# Substitutions in a minibinder designed against a barstar-domain protein

The target is a barstar (barnase inhibitor) domain-containing protein from Rhizobiaceae: MGVGRGLWLSVTRDCRTGMTATALTIDCHAIGDMDAFWERYVQAVGPENCVHFGRNLDALWDALSGGGPGWPDVEHLVFQHSNALLEMPDGDGAFLLQRLGDMASRLVHMKLELA

The starting design is a 94-residue minibinder: SFRREVLRLIRRLIRSPQVPPDLKRALREIAAVIEAGAPENFVARETAAGVYYLRARHNGQSMFLRRLAPGDYRLVFRMRDGSRYRLRIREEPV

Predicted starting complex, target first:
Amino acid sequence: MGVGRGLWLSVTRDCRTGMTATALTIDCHAIGDMDAFWERYVQAVGPENCVHFGRNLDALWDALSGGGPGWPDVEHLVFQHSNALLEMPDGDGAFLLQRLGDMASRLVHMKLELA
Amino acid sequence: SFRREVLRLIRRLIRSPQVPPDLKRALREIAAVIEAGAPENFVARETAAGVYYLRARHNGQSMFLRRLAPGDYRLVFRMRDGSRYRLRIREEPV
Repeated sequence: MGVGRGLWLSVTRDCRTGMTATALTIDCHAIGDMDAFWERYVQAVGPENCVHFGRNLDALWDALSGGGPGWPDVEHLVFQHSNALLEMPDGDGAFLLQRLGDMASRLVHMKLELA
Repeated sequence: SFRREVLRLIRRLIRSPQVPPDLKRALREIAAVIEAGAPENFVARETAAGVYYLRARHNGQSMFLRRLAPGDYRLVFRMRDGSRYRLRIREEPV
């Protein structure tokens, strides 16, 4: 008989698939700055998966490449209408698109798509 | 190491009557992958925010474990059939 520290455990099983939910699509229209981008991302991924998510590109890379806070729990992530991000001021959108494109070319465990 | 911490936690889960038998079998399989340390199937890291996590994939199954604070874990396990187990785990302090 093993004696150990107390353990609280809650086990929940999500509904099995009746639908093919293989992708998460994030619409990039009307995103005016980086804070709005991160809010759109967190809302799409789900706040429960974003506890302690850093809301920066290094944190996003950690989530997408290795799993972690901000992991979207899908195998295919699509930024739809991604050219709309170019409307952000001060070149922030172009920088964001460049970094997302670099991530898309380097990811091996999931697909990131700029559409 | 966080890898050893995760393996200890998995062994504890496998012994718990609250964990369904199909999840126990899956946890045994993925624990073997984590123990072998093959980098293509397993990542363990600390984020810039100080959150430790481990992600492993094997045979159409995947596990994503986060330590949110000492003794406070969140685990998501995707089964081969696409269904998911979500575990909230809290160990009392040592």

The site has two main parts. The target's strand from Leu7 to Asp14 pairs backbone to backbone with the binder's fifth strand. Nearby, the binder's sheet covers the target's surface from Asp62 to Glu75, including a glycine-rich stretch, Pro69 and Trp71.

All structures and outcomes here are computational predictions about the interface, not measurements. Each mutant is built from and compared with the current lead, initially the starting design.

## F64H

Phe64, in the binder's third strand, rests on target Gly67, Gly68 and Trp71. With histidine, computed binding is essentially unchanged. The smaller ring keeps only Trp71, suggesting that the glycine contacts are dispensable here.

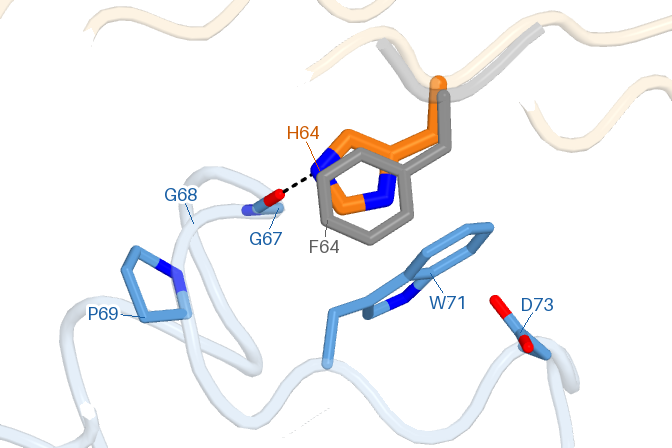
F64H near target Gly67, Gly68 and Trp71, with the old side chain gray, the new one orange and the target blue. These views use one predicted model apiece and draw its polar contacts as dashes; the discussion ignores those that don't recur across predictions.

## R45H + Y53L + V94D

Binder Arg45 forms a salt bridge with target Asp62 and a hydrogen bond with Ser65. Tyr53 covers the target's Gly66 to Gly68, and Val94 touches its Arg5. Computed binding stays about level, but the mutant's pose is uncertain, so these contacts cannot be declared expendable.

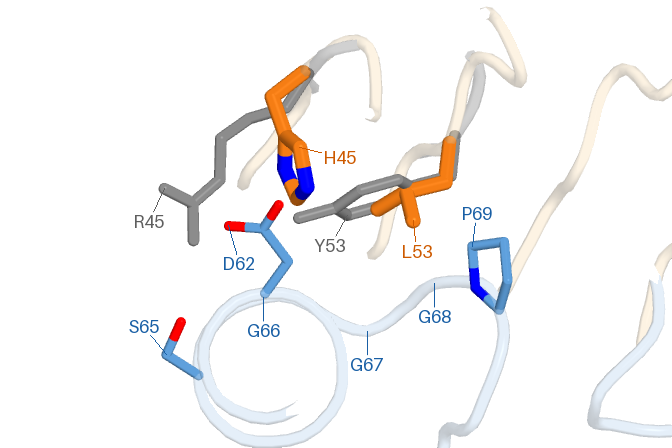
R45H and Y53L, overlaid on the earlier pose, near target Asp62, Ser65 and Gly67.

## F64S + I89P + E91W

Besides replacing Phe64, this mutant alters the binder's fifth strand, where Ile89 touches target Leu9 and Glu91 pairs with target Arg5. Computed binding hardly moves. Ser64 retains the target's Trp71, Pro89 meets its Leu7 and Leu9, and Trp91 lies against its Arg5 and Leu7. Added packing may offset the lost salt bridge.

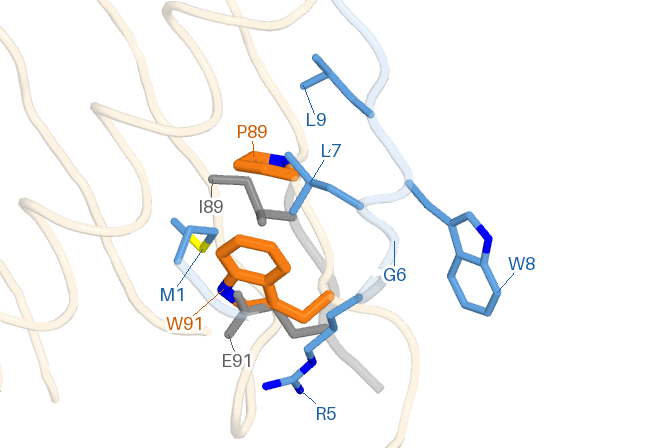
I89P and E91W beside target Arg5, Leu7 and Leu9.

## P20N + R86Q + E92D

Binder Pro20 touches target Val11, Arg86 forms salt bridges with target Asp14 and Glu48, and Glu92 bonds to the backbone of target Gly6. There is no clear shift in computed binding. Glutamine cannot form salt bridges, but without a reliable pose the consequences are unknown.

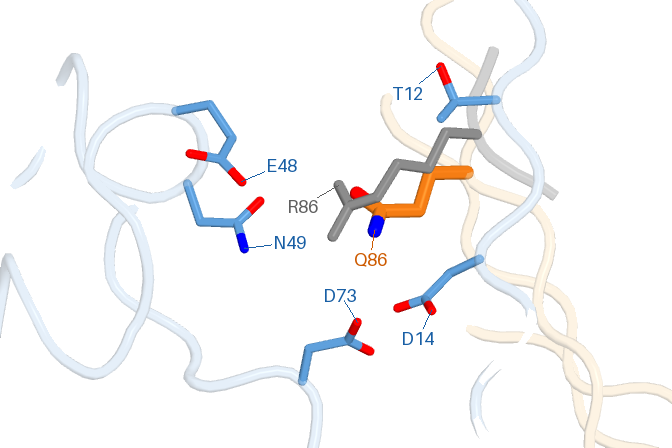
R86Q near target Asp14, Glu48 and Asn49.

## R12P + R45S + L87H

Arg12, in the binder's first helix, contacts target Arg5 and Leu7. Arg45 pairs with target Asp62, and Leu87 lies on target Leu9 and Val11. Computed binding goes down, and the pose is uncertain. Proline may disrupt the helix, serine loses the charge, and histidine may suit the hydrophobic patch poorly; any could be responsible.

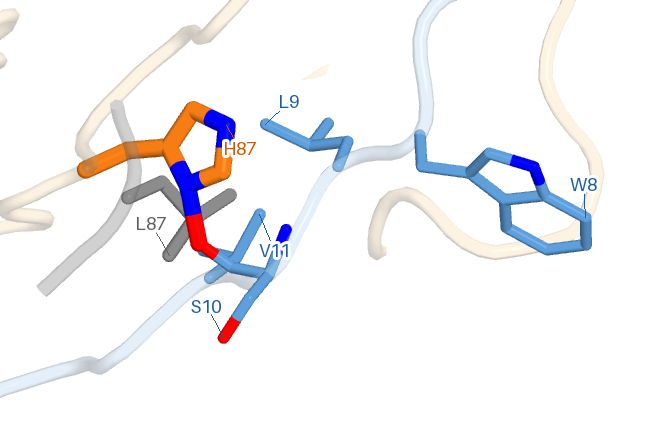
L87H beside target Leu9 and Val11.

## T47L + Y53G + F64S

Binder Thr47 grazes target Asp62 and Pro69, while Tyr53 and Phe64 cover the target's glycine stretch. Computed binding holds steady. Gly53 makes no lasting contact and Ser64 keeps only target Trp71, but Leu47 spreads over target Gly67 to Pro69, perhaps compensating for the missing rings.

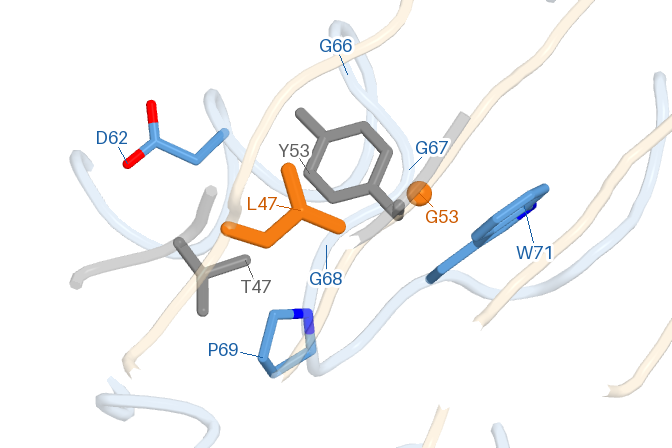
T47L and Y53G near target Gly67, Gly68 and Pro69.

## R8H + T47I + R66E

Binder Arg8 lies near the like-charged target Arg5, Thr47 skims target Asp62 and Pro69, and Arg66 brushes target Asn49 and Gly68. The mutant leaves computed binding about where it was. Ile47 settles on target Pro69 while His8 and Glu66 lack stable contacts, so removing the apparent repulsion brings no net benefit in this combination.

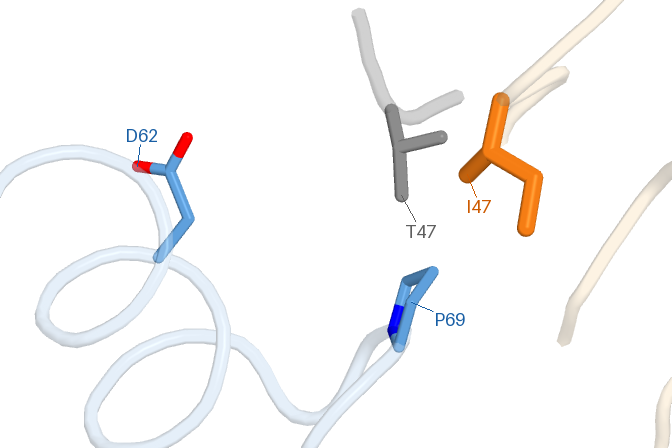
T47I beside target Asp62 and Pro69.

## L13N + L68Q + E92L

Binder Leu13 rests on target Leu9, Leu68 lightly touches target His52, and Glu92 pairs with target Gly6. Here computed binding goes down. No trustworthy pose emerges, though replacing the leucines with polar amides plausibly weakens hydrophobic packing.

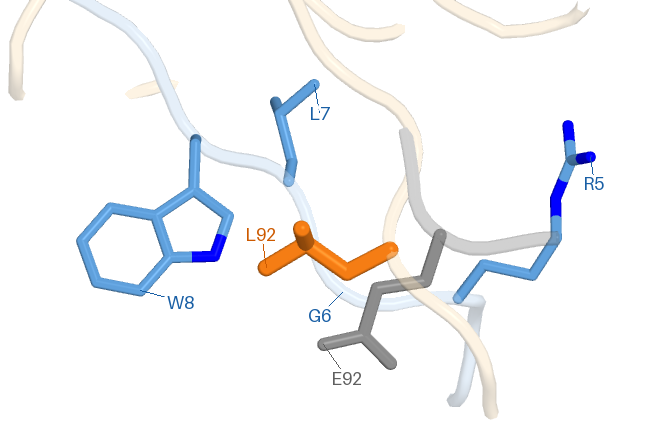
E92L, overlaid on the earlier pose, near target Arg5, Gly6 and Trp8.

## Y85K

Tyr85, in the binder's fifth strand, lies against target Val11 and Arg13 and hydrogen-bonds to the latter. Lysine makes computed binding go down. The pose is doubtful, but the likely cause is the exchange of a broad ring for a positive charge beside an arginine.

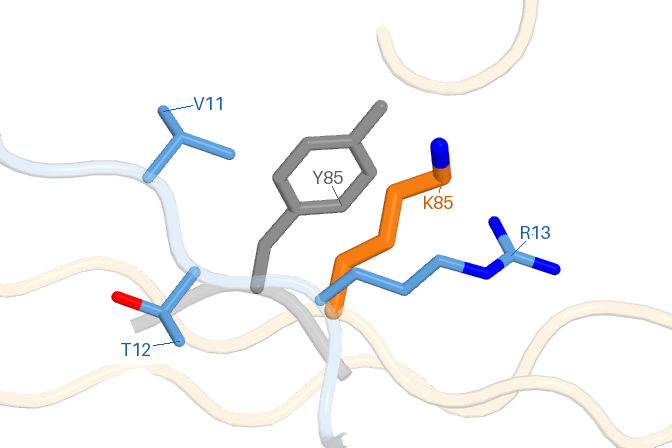
Y85K beside target Val11 and Arg13.

## R84K

Binder Arg84 bonds to the backbone of target Asp14 and forms salt bridges with target Asp14 and Asp73. Computed binding is much the same with lysine. Lys84 loses the first bridge and approaches the target's positive Arg16, but keeps the backbone bond and the second bridge, which apparently suffice.

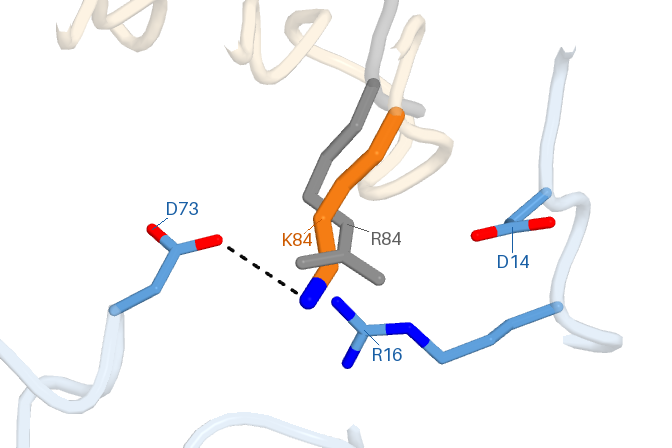
R84K among target Asp14, Arg16 and Asp73.

## R12L + Q18R + S83D

Binder Arg12 and Gln18 hydrogen-bond to the target backbone at Arg5 and Leu9, respectively, and Ser83 contacts target Arg13 and Arg16. No appreciable change in computed binding follows. Aspartate could complement those arginines, but the pose is too uncertain to tell.

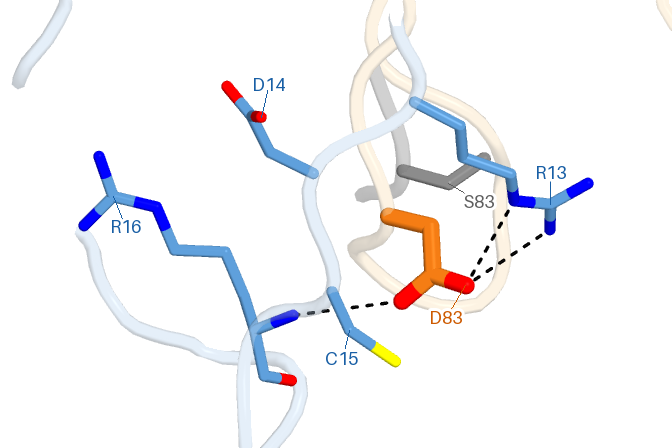
S83D near target Arg13 and Arg16.

## V94A

The binder's last residue, Val94, leans on target Arg5. Shortening it has little effect on computed binding. Alanine keeps the contact, so the extra bulk seems unnecessary.

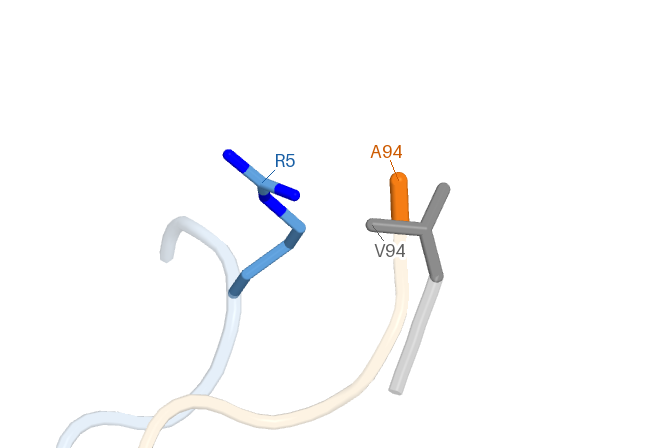
V94A beside target Arg5, with the old binder overlaid on the new pose.

## R12S + L13Q + R55Y

Binder Arg12 and Leu13 cover target Leu7 and Leu9, and Arg55 lies on target Gly67 and Trp71. Computed binding goes down, with no dependable pose. As with L13N, a polar residue replaces Leu13, which hints that target Leu9 needs a hydrophobic partner, although neither mutant isolates this substitution.

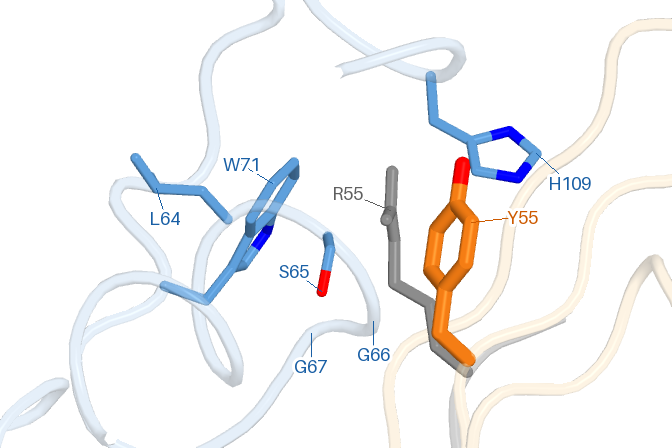
R55Y, overlaid on the earlier pose, near target Gly67, Trp71 and His109.

## P20S + I89L + E92D

Binder Pro20, Ile89 and Glu92 touch target Val11, Leu9 and Gly6, respectively. Computed binding neither rises nor falls noticeably. Leu89 additionally reaches target Leu7, and Asp92 adds hydrogen bonds at target Arg5 and Gly6. These gains may be cancelled as Ser20 loses contact and binder Arg45 and Arg86 give up salt bridges.

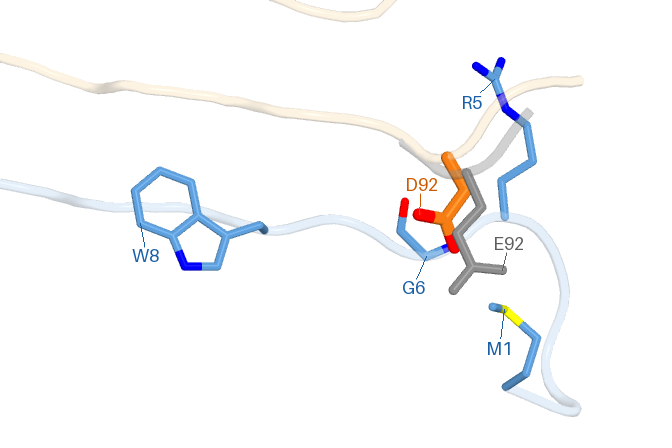
E92D near target Arg5, Gly6 and Trp8.

## T47S + A48L + F64T

Binder Thr47 and the adjacent loop residue Ala48 only graze target Asp62, while Phe64 rests on the target's glycines and Trp71. Computed binding goes up, and this mutant becomes the current lead.

Leu48 packs against target Asp58 and Asp62, whereas Ser47 and Thr64 make only light contact. Elsewhere, binder Arg74 and Arg88 gain salt bridges to target Glu48, and Arg86 bonds to target Asn49. The fuller loop contact and better charge pairing may both contribute, but no single substitution can be credited.

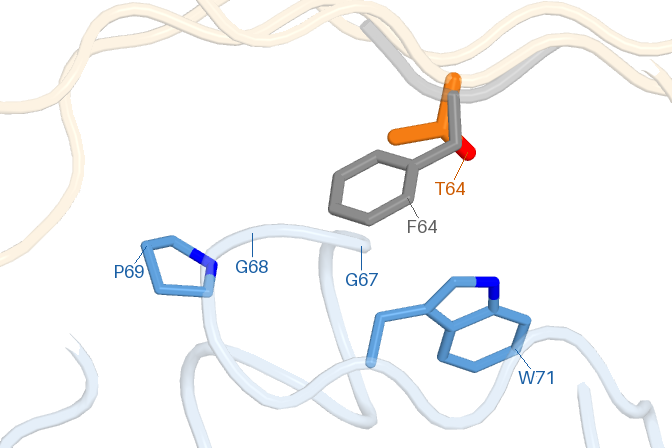
F64T near target Gly67, Gly68 and Trp71.

## R12W + S47N + S83Q

In the current lead, Arg12 touches target Leu7, Ser47 skims target Asp62 and Pro69, and Ser83 hydrogen-bonds to target Arg13. Computed binding goes down sharply. All three replacements are larger and might crowd the interface, but the pose is unreliable and the cause unresolved.

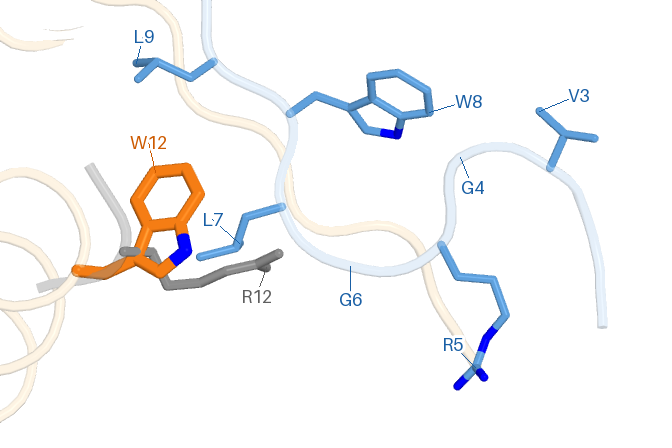
R12W near target Arg5, Leu7 and Leu9.

## R3M + D22E + L48P

Binder Arg3 has no stable target contact, Asp22 pairs with target Arg13, and Leu48 touches target Asp58 and Asp62. With these substitutions computed binding goes up, making this the current lead.

Met3 stays clear of the target and Glu22 only brushes its Arg13. Pro48 retains target Asp62, which binder Tyr53 now also touches. Proline may stiffen the loop favorably, but the contacts alone do not explain the gain.

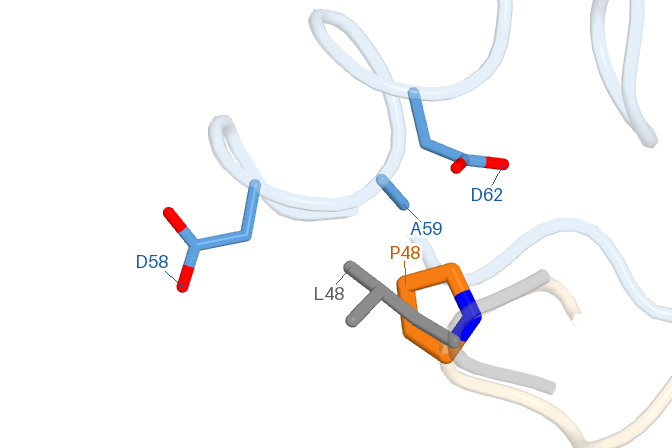
L48P near target Asp58, Ala59 and Asp62.

## Y52P

Tyr52, in the binder's second strand, makes no sustained contact with the target. On its replacement by proline, computed binding goes up substantially, and the mutant takes over as the current lead.

Pro52 is likewise out of contact, although binder Arg66 now meets target Gly68 and Glu91 pairs with target Arg5. The effect is probably indirect: by restricting the backbone, proline may help position its neighbors, binder Val51 and Tyr53.

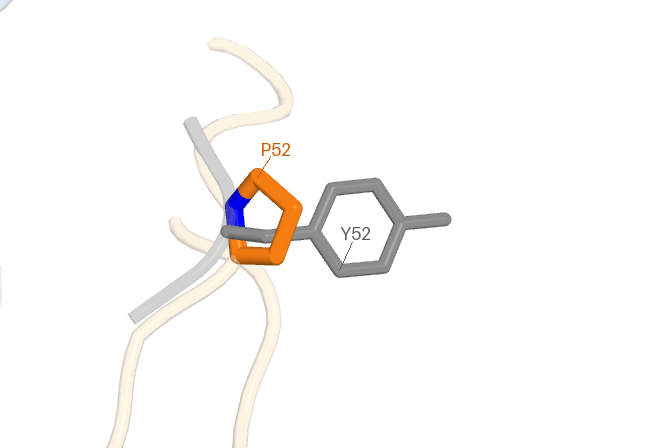
Y52P, with no target residue close enough to be drawn.

## S62P

Ser62, in the binder's third strand, also lacks a stable target contact. Computed binding goes down steeply with proline. Pro62 reaches target Trp71 and Glu75, but binder Arg55 loses its salt bridge to that glutamate, and Leu68 leaves target Val51 and His52. Proline, lacking a backbone hydrogen-bond donor, may distort this strand and displace useful contacts.

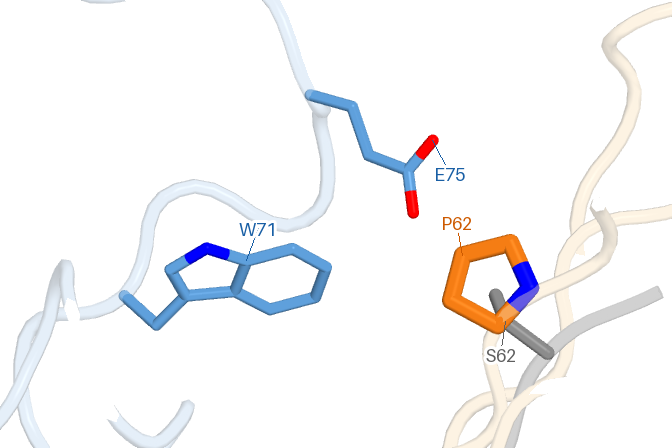
S62P beside target Trp71 and Glu75.

## What the target wants from a binder

The best design overall is the Y52P mutant, which carries R3M + D22E + T47S + A48P + Y52P + F64T relative to the start: SFMREVLRLIRRLIRSPQVPPELKRALREIAAVIEAGAPENFVARESPAGVPYLRARHNGQSMTLRRLAPGDYRLVFRMRDGSRYRLRIREEPV

Its computed binding is far above that of the starting design, and its interface is confidently predicted.

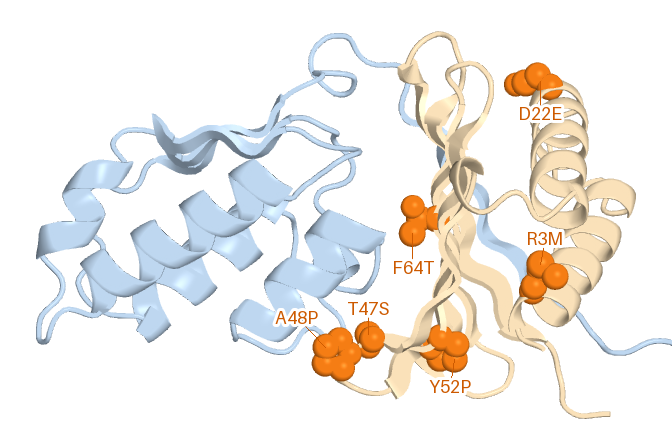
The final complex, with the target pale blue, the binder pale orange and side chains differing from the start as orange spheres.

The predictions favor an intact backbone pairing between the binder's even-numbered residues from 84 to 92 and the target's Gly6 to Asp14. Alongside it, binder Leu13, Leu87 and Ile89 give target Leu9 a hydrophobic cover, and Tyr85 lies across target Val11 and Arg13. Tyr85 has the most direct support, since its replacement alone lowers computed binding.

Positive side chains suit the target's acidic residues in these models: binder Arg55 meets Glu75, Arg86 meets Glu48 and Asp73, and position 84 accepts arginine or lysine. Over the target's Asp62 to Pro69, the favored arrangement uses binder Ser47, Pro48, Val51 and Tyr53, with Pro52 behind them. Position 64 needs no aromatic ring, and position 94 can be small.

The predictions argue against lysine at binder position 85, proline at 62 and, less certainly, polar residues at 13 and 87 or proline or tryptophan at 12. Added contacts do not guarantee better computed binding, and a residue that never touches the target can still raise it markedly.